# Shaping a nanobody against zebrafish WDR83

The target is WD repeat domain-containing protein 83 (wdr83) from Danio rerio.

Target sequence: MAFPQPRPQAPQLPQHLWRTVDCQQGAVRAVRFNADGNYLLTCGSDKSLKLWSVSRGTLLKTYSGHGYEVLDADGSYDNSQLCSCSSDKTVILWDVASGQVTRKLRGHAGKVNCVQFNEEATVMLSGSIDGTVRCWDTRSRRMEPIQILDESQDGISSLKVSEHELLTGSVDGRVRRYDLRMGQLQVDYIGSPITCVCFSRDGQCTLSSSLDSTVRLLDKSTGEMLGEYSGHVNKGYKLDCCLTDKDTHVLSCSEDGHVYYWDLVEGSLTLKLPVGKAVVQSLSFHPTEPRLLTSMEGRVQVWGAEPEDAAENES

Starting nanobody, numbered sequentially along the chain: QVQLVETGGGLVQPGGSLRLSCTASGFTFSTYAMNWVRQAPGKGLEWLSGISSGGSYTSYADSVKGRFTISRDNAKNTLYLQMNSLQPDDTAVYFCARDLSGWSPYGTYFDYWGQGTQVTVSS

Here is the predicted structure of the unmutated complex.
Amino acid sequence: MAFPQPRPQAPQLPQHLWRTVDCQQGAVRAVRFNADGNYLLTCGSDKSLKLWSVSRGTLLKTYSGHGYEVLDADGSYDNSQLCSCSSDKTVILWDVASGQVTRKLRGHAGKVNCVQFNEEATVMLSGSIDGTVRCWDTRSRRMEPIQILDESQDGISSLKVSEHELLTGSVDGRVRRYDLRMGQLQVDYIGSPITCVCFSRDGQCTLSSSLDSTVRLLDKSTGEMLGEYSGHVNKGYKLDCCLTDKDTHVLSCSEDGHVYYWDLVEGSLTLKLPVGKAVVQSLSFHPTEPRLLTSMEGRVQVWGAEPEDAAENES
Amino acid sequence: QVQLVETGGGLVQPGGSLRLSCTASGFTFSTYAMNWVRQAPGKGLEWLSGISSGGSYTSYADSVKGRFTISRDNAKNTLYLQMNSLQPDDTAVYFCARDLSGWSPYGTYFDYWGQGTQVTVSS
Repeated sequence: MAFPQPRPQAPQLPQHLWRTVDCQQGAVRAVRFNADGNYLLTCGSDKSLKLWSVSRGTLLKTYSGHGYEVLDADGSYDNSQLCSCSSDKTVILWDVASGQVTRKLRGHAGKVNCVQFNEEATVMLSGSIDGTVRCWDTRSRRMEPIQILDESQDGISSLKVSEHELLTGSVDGRVRRYDLRMGQLQVDYIGSPITCVCFSRDGQCTLSSSLDSTVRLLDKSTGEMLGEYSGHVNKGYKLDCCLTDKDTHVLSCSEDGHVYYWDLVEGSLTLKLPVGKAVVQSLSFHPTEPRLLTSMEGRVQVWGAEPEDAAENES
Repeated sequence: QVQLVETGGGLVQPGGSLRLSCTASGFTFSTYAMNWVRQAPGKGLEWLSGISSGGSYTSYADSVKGRFTISRDNAKNTLYLQMNSLQPDDTAVYFCARDLSGWSPYGTYFDYWGQGTQVTVSS
């Protein structure tokens, strides 16, 4: 048995390119890990949704049925269903294995910017430039939404579901948090059109990005701003932001071809990751590991904290 | 087919005011951010102001901030520009323009334009 040796503590930030995927979908508007992080979804301006193996980098299935660009997608945690939304004003529920459309849901009056399953995959939630969030029952054959949330004064750009909570970002400059069990609503005013929202991994904070090229971290319970992160470019695109797998850093896409990393607590720029020379449109962070997906034009890249297949060449 | 038609231009004296209108048809107006852009004689295009699809957020170029006000009436499919304290260098053709993405009020990219309305500021 070899004696274990202590390793220097390395940064746990995905900065090493592992894989490049040429998606053949036109521009990739959104890239998303599935719930377990073993698969990824690509939303194409060519109207297609594709499912890929992260580890192999290979295409598993193409989902065709949208009439215009696919803008967002999500996988159920049991990997049996996908949902997607599009500039064609629809939400589609797909059966993963067969690739067939289970439901094509109409009702939004404009582009549907975001979509996600709830935890149990019993409901899909969609947000549209029409200013509404619509809730759809995945188990019912009815084609009408079970609820419409219309508190926003302008378009919905992003939504995230965590347990019984729904977080939404609006062009009206507000982040809204709904308690879906109790029917309560909390509103945090940011003051600039919101492009992306998410929860921290510990569930105690919310993160938002906005068109003033600023990402903000708020205390969920009080609404107080805990951090503010800038230096990137976000002026005209719905760009993604997120937190790392352990809530150590804040990330943002940028129109200058980089992904920016800031230390969560200090607020200082830690890394400016060069992805390319075009808008970095979307990113997704692995649920439990320091692994990042980026999209830029028709290319998706997978990034890890160490070089892939890094050998421990200590000899 | 998308149409944008500007009206309300004309001749005005320095210090005067005008209100421009832009009537939209052929698309769902209320789901698109809209913009005003002008072109002075012999010059390039200058973005002036943008407004979000629901009207809740507005933005202005520094050259017109405080003097111009953008607004919209989604029930009438109409975009407005109220121009106050006009000066001779505001003389231009004024266009309304639709945001390419539909949701950004910062005037980054446009896919459709009106034919323009002439504004002349002269004593």

All structures and binding outcomes here are computed predictions about the interface, untested by experiment.

## CDR3 and its CDR1 neighbour

What does G102->E do in the binder's CDR3?

Result: Predicted binding is about the same, so the starting sequence remains the working design. Glycine has no steady contact, while glutamate rests against target I129. It also comes close to target D154, and repulsion between the two acids may offset the added packing.

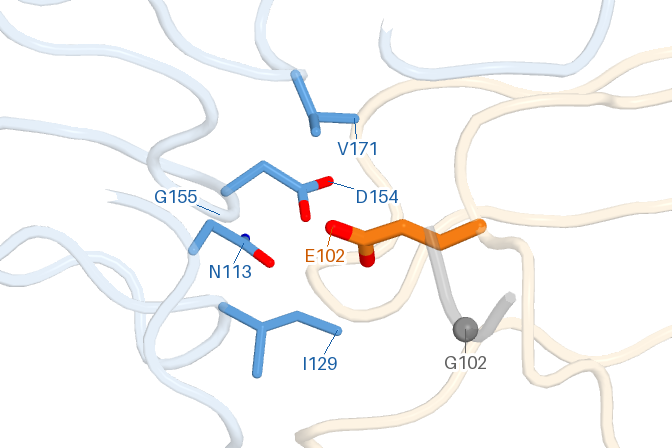
G102->E, with the old side chain in gray, the new one in orange, and target residues including I129 and D154 in blue. Throughout, dashed lines are the polar contacts of just the one model drawn; the text goes by what most predictions agree on, which may be fewer bonds.

What happens when A33->W in CDR1 joins L100->P and P105->L in CDR3?

Result: The variant is predicted to improve binding greatly and becomes the working design. Tryptophan reaches target V171, which alanine does not, plausibly covering a hydrophobic spot. Binder position 105 trades packing on target P193 for a light touch on G236 and Y237, and position 100 has no steady contact before or after. No single change can take the credit.

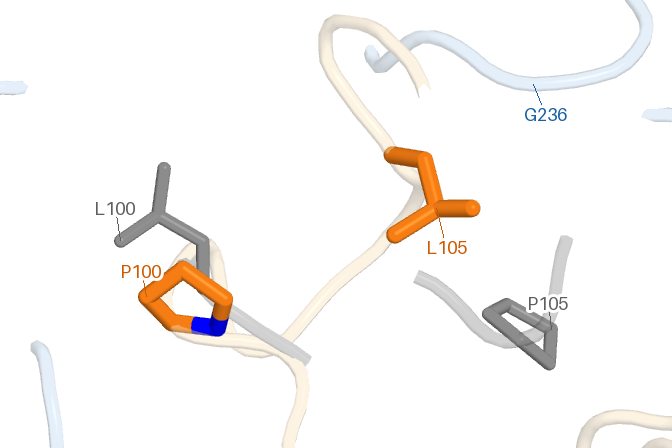
P105->L and L100->P with target G236, the old binder overlaid on the new pose.

## CDR2 and the acidic patch

How does the binder respond to S56->H in CDR2?

Result: This change is predicted to impair binding and is dropped. Serine hydrogen-bonds to target D154 and the backbone of V171. Histidine keeps the D154 bonds and adds others to target Q153, but loses the V171 bond, while binder S53 and W103 lose packing on target I129 and V171, respectively. The ring may be too bulky to fit without disturbing its neighbours.

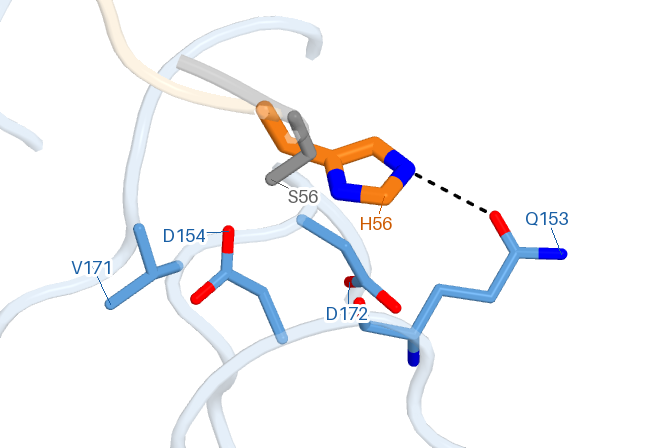
S56->H among target Q153, D154, V171 and D172.

## The target loops at K111, D154 and Y237

What comes of combining D99->S, G102->E, S104->E and Y106->P in CDR3?

Result: By the score it is roughly a tie, and the working design stays. Binder E102 forms a salt bridge with target K111 and a hydrogen bond to N113. Binder E104 turns a glancing contact into a backbone bond with target G236 and packing on Y237. Proline gives up the tyrosine's packing on target Y237, which may cancel those gains; position 99 makes no steady contact.

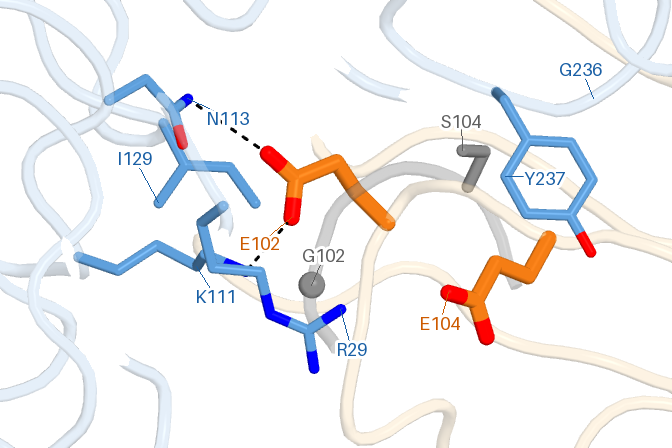
S104->E and G102->E with target K111, N113, G236 and Y237, the old binder overlaid on the new pose.

And if D99->S and S104->E come with S101->D instead?

Result: Predicted binding is again essentially unchanged, and nothing is kept. Binder D101 replaces a backbone hydrogen bond to target K111 with a salt bridge, and E104 engages target G236 and Y237. Meanwhile, CDR2 loses packing on target I129 and L211, so gains in one loop may be paid for in another.

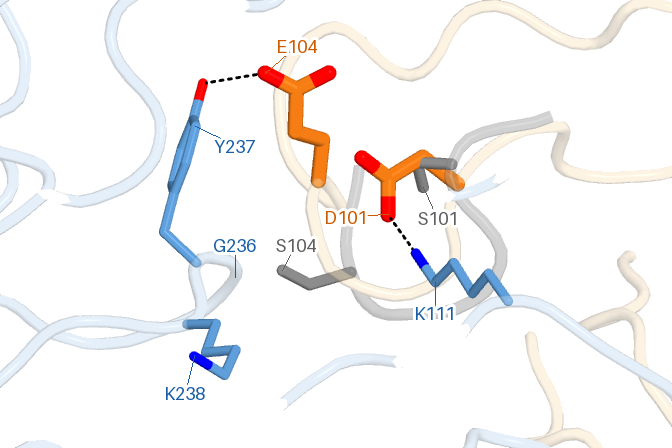
S104->E and S101->D with target K111, G236, Y237 and K238.

How do S30->R, S56->T and S104->E, one in each CDR, fare together?

Result: The variant is slightly superior by the score, and all three changes carry forward. Arginine brushes target A109 and D130, where serine has no steady contact. Threonine keeps the hydrogen bonds to target D154 and adds packing on Q153, though it loses the V171 backbone bond. That bond thus appears dispensable, which favors bulk as histidine's problem. Binder E104 again meets target G236 and Y237.

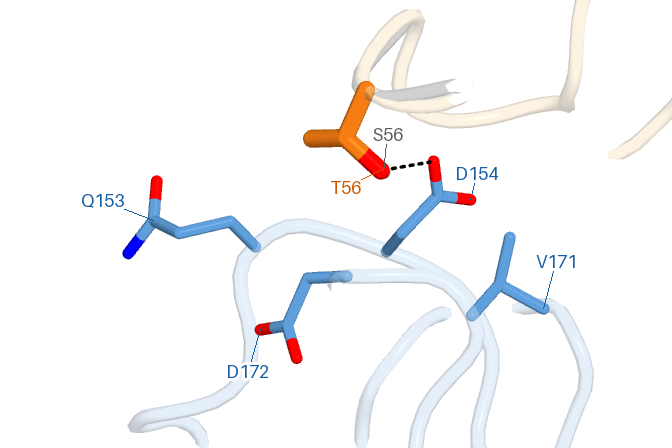
S56->T among target Q153, D154, V171 and D172.

What is the effect of S59->Y in CDR2 with G102->E in CDR3?

Result: The pair is predicted to improve binding slightly and enters the working design. Where glycine only grazes target K111, glutamate packs against K111 and I129 and hydrogen-bonds to N113. Binder L105 also gains a backbone bond to target G236. Position 59 has no steady contact, making E102 the likelier contributor, but its earlier appearances bring no net gain and this variant does not isolate it.

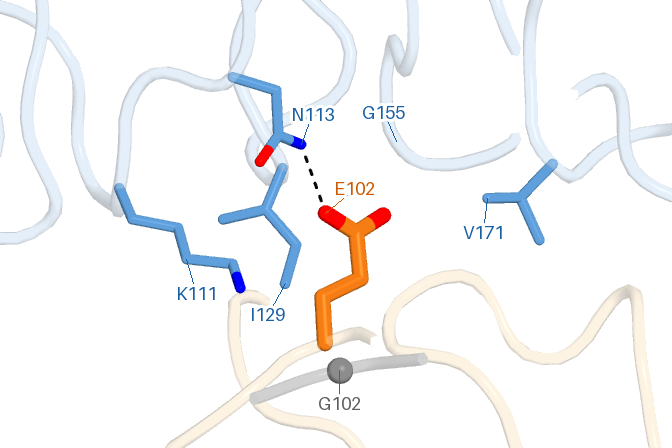
G102->E with target residues including K111, N113 and I129.

## Contacts across the CDRs

What follows from S53->Y and Y57->R in CDR2 with E104->I in CDR3?

Result: The variant is far inferior by the score and is discarded. In the working design, binder S53 hydrogen-bonds to target D154, binder Y57 lies against target P193 and L211, and binder E104 now has a salt bridge to target R29. The variant has no reliable modelled placement, so the loss of these interactions is only a plausible explanation.

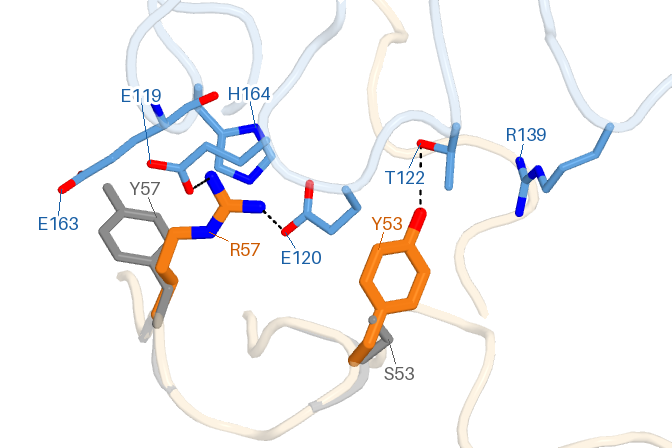
Y57->R and S53->Y with target E119, E120, R139 and E163, the old binder overlaid on the new pose.

What about T31->Y, S52->N, T56->L, S101->W and E104->H, spread over all three CDRs?

Result: These changes are predicted to impair binding severely, and none is retained. They replace binder T31, which nestles against target A109, G110, I129 and D130, along with two hydroxyl partners of target D154 and the acid facing target R29. Larger side chains may not fit here, but the modelled complex is too uncertain to reveal new contacts or assign blame.

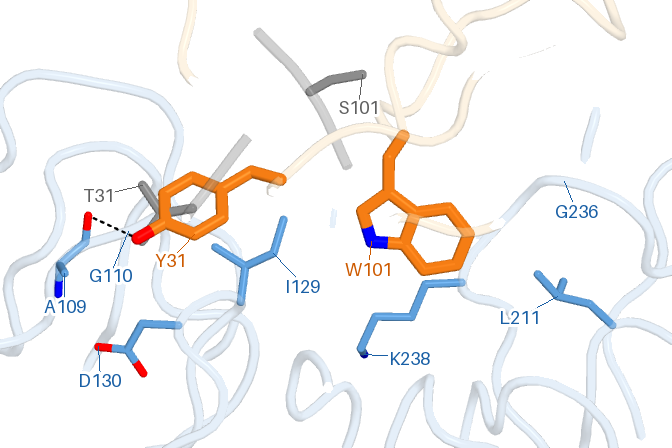
T31->Y and S101->W with target residues including A109, I129, D130 and K238.

Where do D99->L, S101->D, G107->K, T108->G and Y109->S, all in CDR3, take the design?

Result: A slight improvement in binding is predicted, and this becomes the working design. Binder S101 only skims target K111, whereas D101 forms salt bridges with both K111 and R29, despite lying near the target's acidic E69. Binder K107 grazes target Y237, and the other changed positions have no steady contact. Charge pairing may help, although the earlier variant containing S101->D only ties.

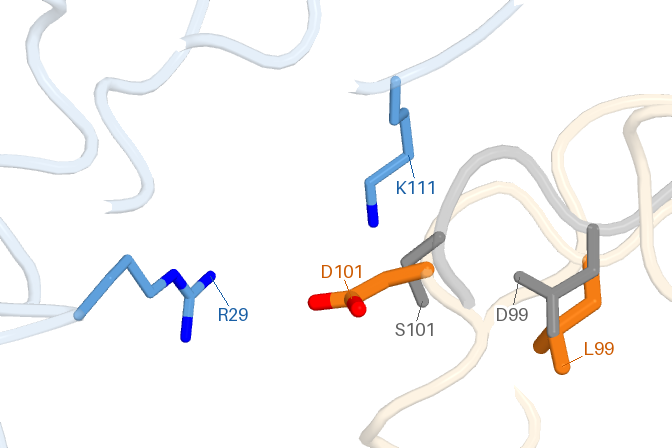
S101->D and D99->L with target R29 and K111.

How does the design fare with S53->L and G55->R in CDR2 plus K107->I in CDR3?

Result: It is far inferior by the score, so the working design stands. Leucine still touches target I129 but cannot supply serine's hydrogen bond to D154. Arginine keeps the backbone bond to target D154, and isoleucine loses a faint contact with Y237. Binder T31, E102 and E104 also lose contacts, suggesting that a disturbed CDR2 may unsettle the wider interface.

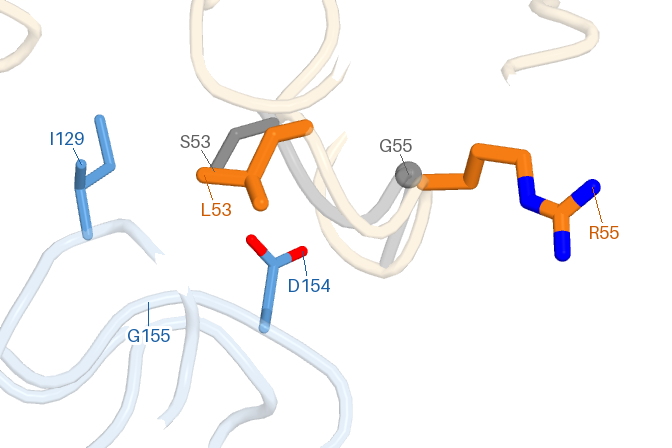
S53->L and G55->R beside target I129, D154 and G155.

What does T56->K in CDR2 do alongside E102->F, W103->I and E104->W in CDR3?

Result: The set is predicted to impair binding greatly and is left behind. It removes a hydroxyl bonded to target D154, the acids paired with target K111 and R29, and the tryptophan lying against target S157, V171, L211, Y237 and K238. Any of these losses could matter, and the prediction settles on no trustworthy arrangement for the replacements.

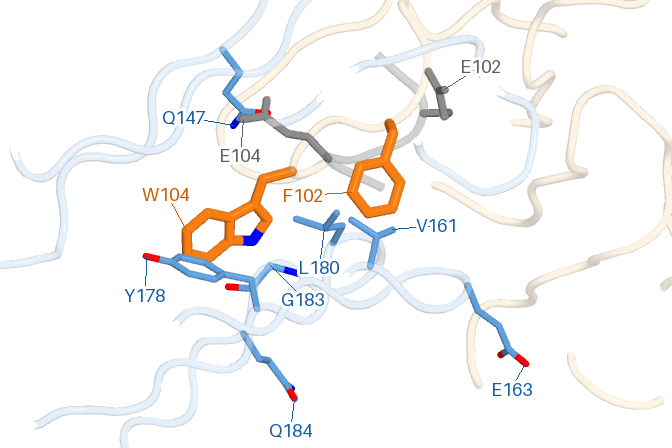
E104->W and E102->F with target Q147, V161, Y178 and L180, the old binder overlaid on the new pose.

## The target's G236 loop and the CDR1 edge

What happens with T28->E in CDR1 and L105->M, Y106->F and K107->S in CDR3?

Result: Slightly superior by the score, this variant becomes the working design. Methionine keeps leucine's contacts with target G236 and also reaches L211, a hydrophobic partner that may suit its long, flexible chain. Phenylalanine stays on target G236 but lets go of K235. Binder position 28 still only brushes target A109, and S107 has no steady contact. The individual contributions remain unresolved.

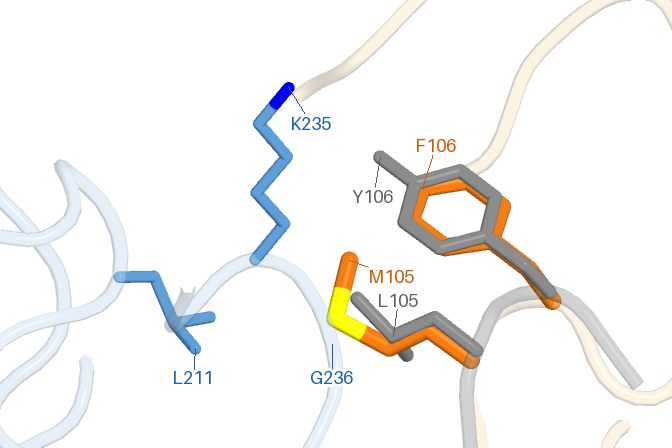
L105->M and Y106->F with target L211, K235 and G236.

What comes of pairing E28->T in CDR1 with E104->Y in CDR3?

Result: Predicted binding holds about level, and the pair is not adopted. Tyrosine exchanges the salt bridge to target R29 for hydrogen bonds to R29 and Q281, and packs against R29 and Y237. A charge at binder position 104 therefore seems optional if other contacts replace it. Position 28 remains marginal.

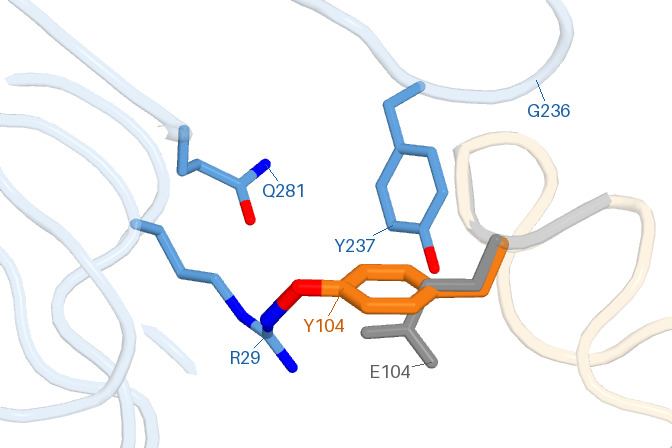
E104->Y with target R29, G236, Y237 and Q281.

And if E28->T comes with R98->K and F106->W in CDR3?

Result: This combination is predicted to impair binding and is set aside. Phenylalanine packs against target G236, but tryptophan only grazes K235 and G236, and neighbouring binder M105 loses its backbone bond to that loop. The larger ring may fit poorly. Binder position 98 has no steady contact either way, though an indirect effect on CDR3 cannot be excluded.

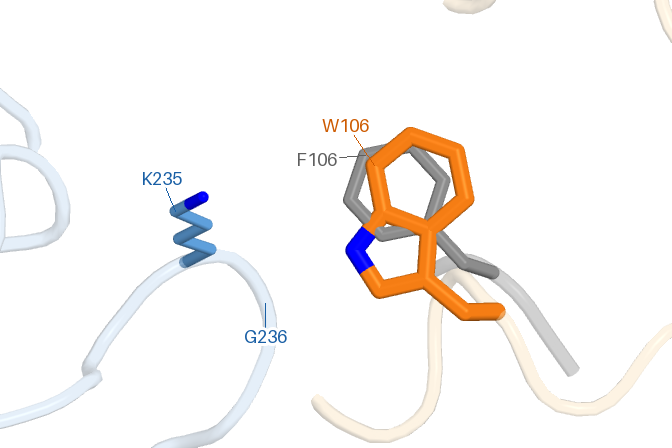
F106->W beside target K235 and G236.

## Around target V171 and D154

What does W33->F do by itself in CDR1?

Result: The two designs are about even by the score, and tryptophan stays. Both rings pack against target V171, suggesting that the smaller aromatic is enough. Elsewhere, a backbone bond from binder P100 to target K111 replaces the salt bridge from binder D101, and binder W103 loses contact with target L211.

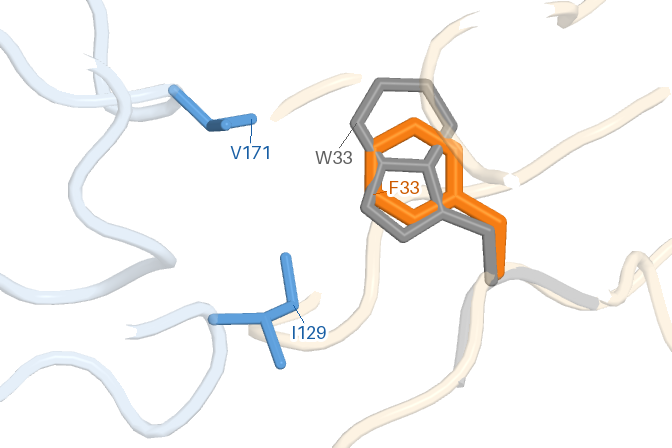
W33->F with target I129 and V171.

How does CDR2 respond to G55->S and T56->S?

Result: Binding is predicted to stay much the same, and neither change is kept. Both positions retain their hydrogen bonds to target D154. Binder S56 regains the bond to the target's V171 backbone but gives up packing on Q153, and binder S53 loses its packing on target I129. Small residues that preserve the bonding network appear to be tolerated.

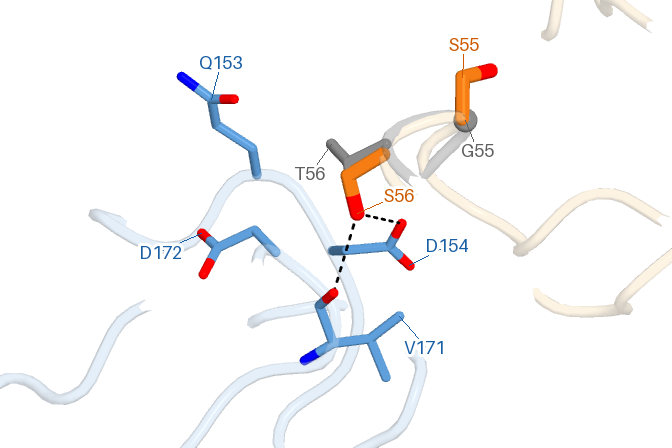
T56->S and G55->S among target Q153, D154, V171 and D172.

## The whole interface

The best design overall is the working design established by T28->E, L105->M, Y106->F and K107->S. By the score it is far superior to the starting nanobody, and its interface is predicted with confidence.

Final sequence: QVQLVETGGGLVQPGGSLRLSCTASGFEFRTYWMNWVRQAPGKGLEWLSGISSGGTYTYYADSVKGRFTISRDNAKNTLYLQMNSLQPDDTAVYFCARLPDEWEMFSGSFDYWGQGTQVTVSS

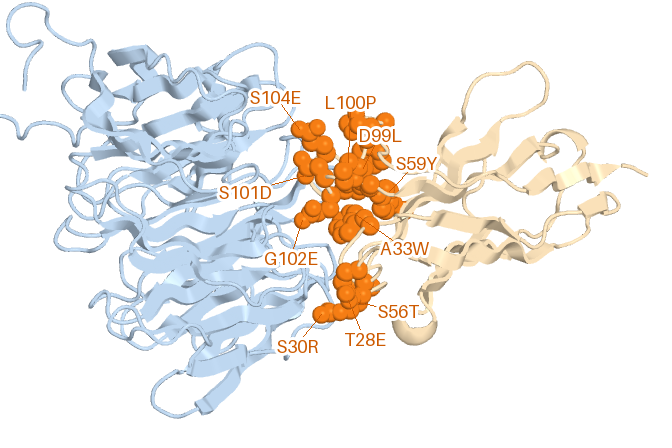
The whole final complex, with the target in pale blue, the binder in pale orange and side chains that differ from the start as orange spheres.

The predictions favor a binder that surrounds target D154 with small CDR2 residues: hydroxyls at positions 52, 53 and 56, and backbone hydrogen bonds from 54 and 55. Around this polar anchor they favor close packing, with binder T31 on target I129 and D130, an aromatic at 33 on target V171, binder Y57 on target P193 and L211, and binder W103 reaching from target V171 to Y237.

In CDR3, the favored design has acids at 101 and 102 facing target K111 and at 104 facing target R29, where tyrosine does about as well. The predicted gains with these acids are slight and appear only in some combinations. Methionine at 105 and phenylalanine at 106 cover the target's G236 loop.

The predictions argue against histidine at binder position 56 and, on the evidence of combined changes, against other bulky residues at 53 or 56, tryptophan at 106, and replacing W103 and its flanking acids together. Added contacts count for little in these models when they come at the cost of existing ones.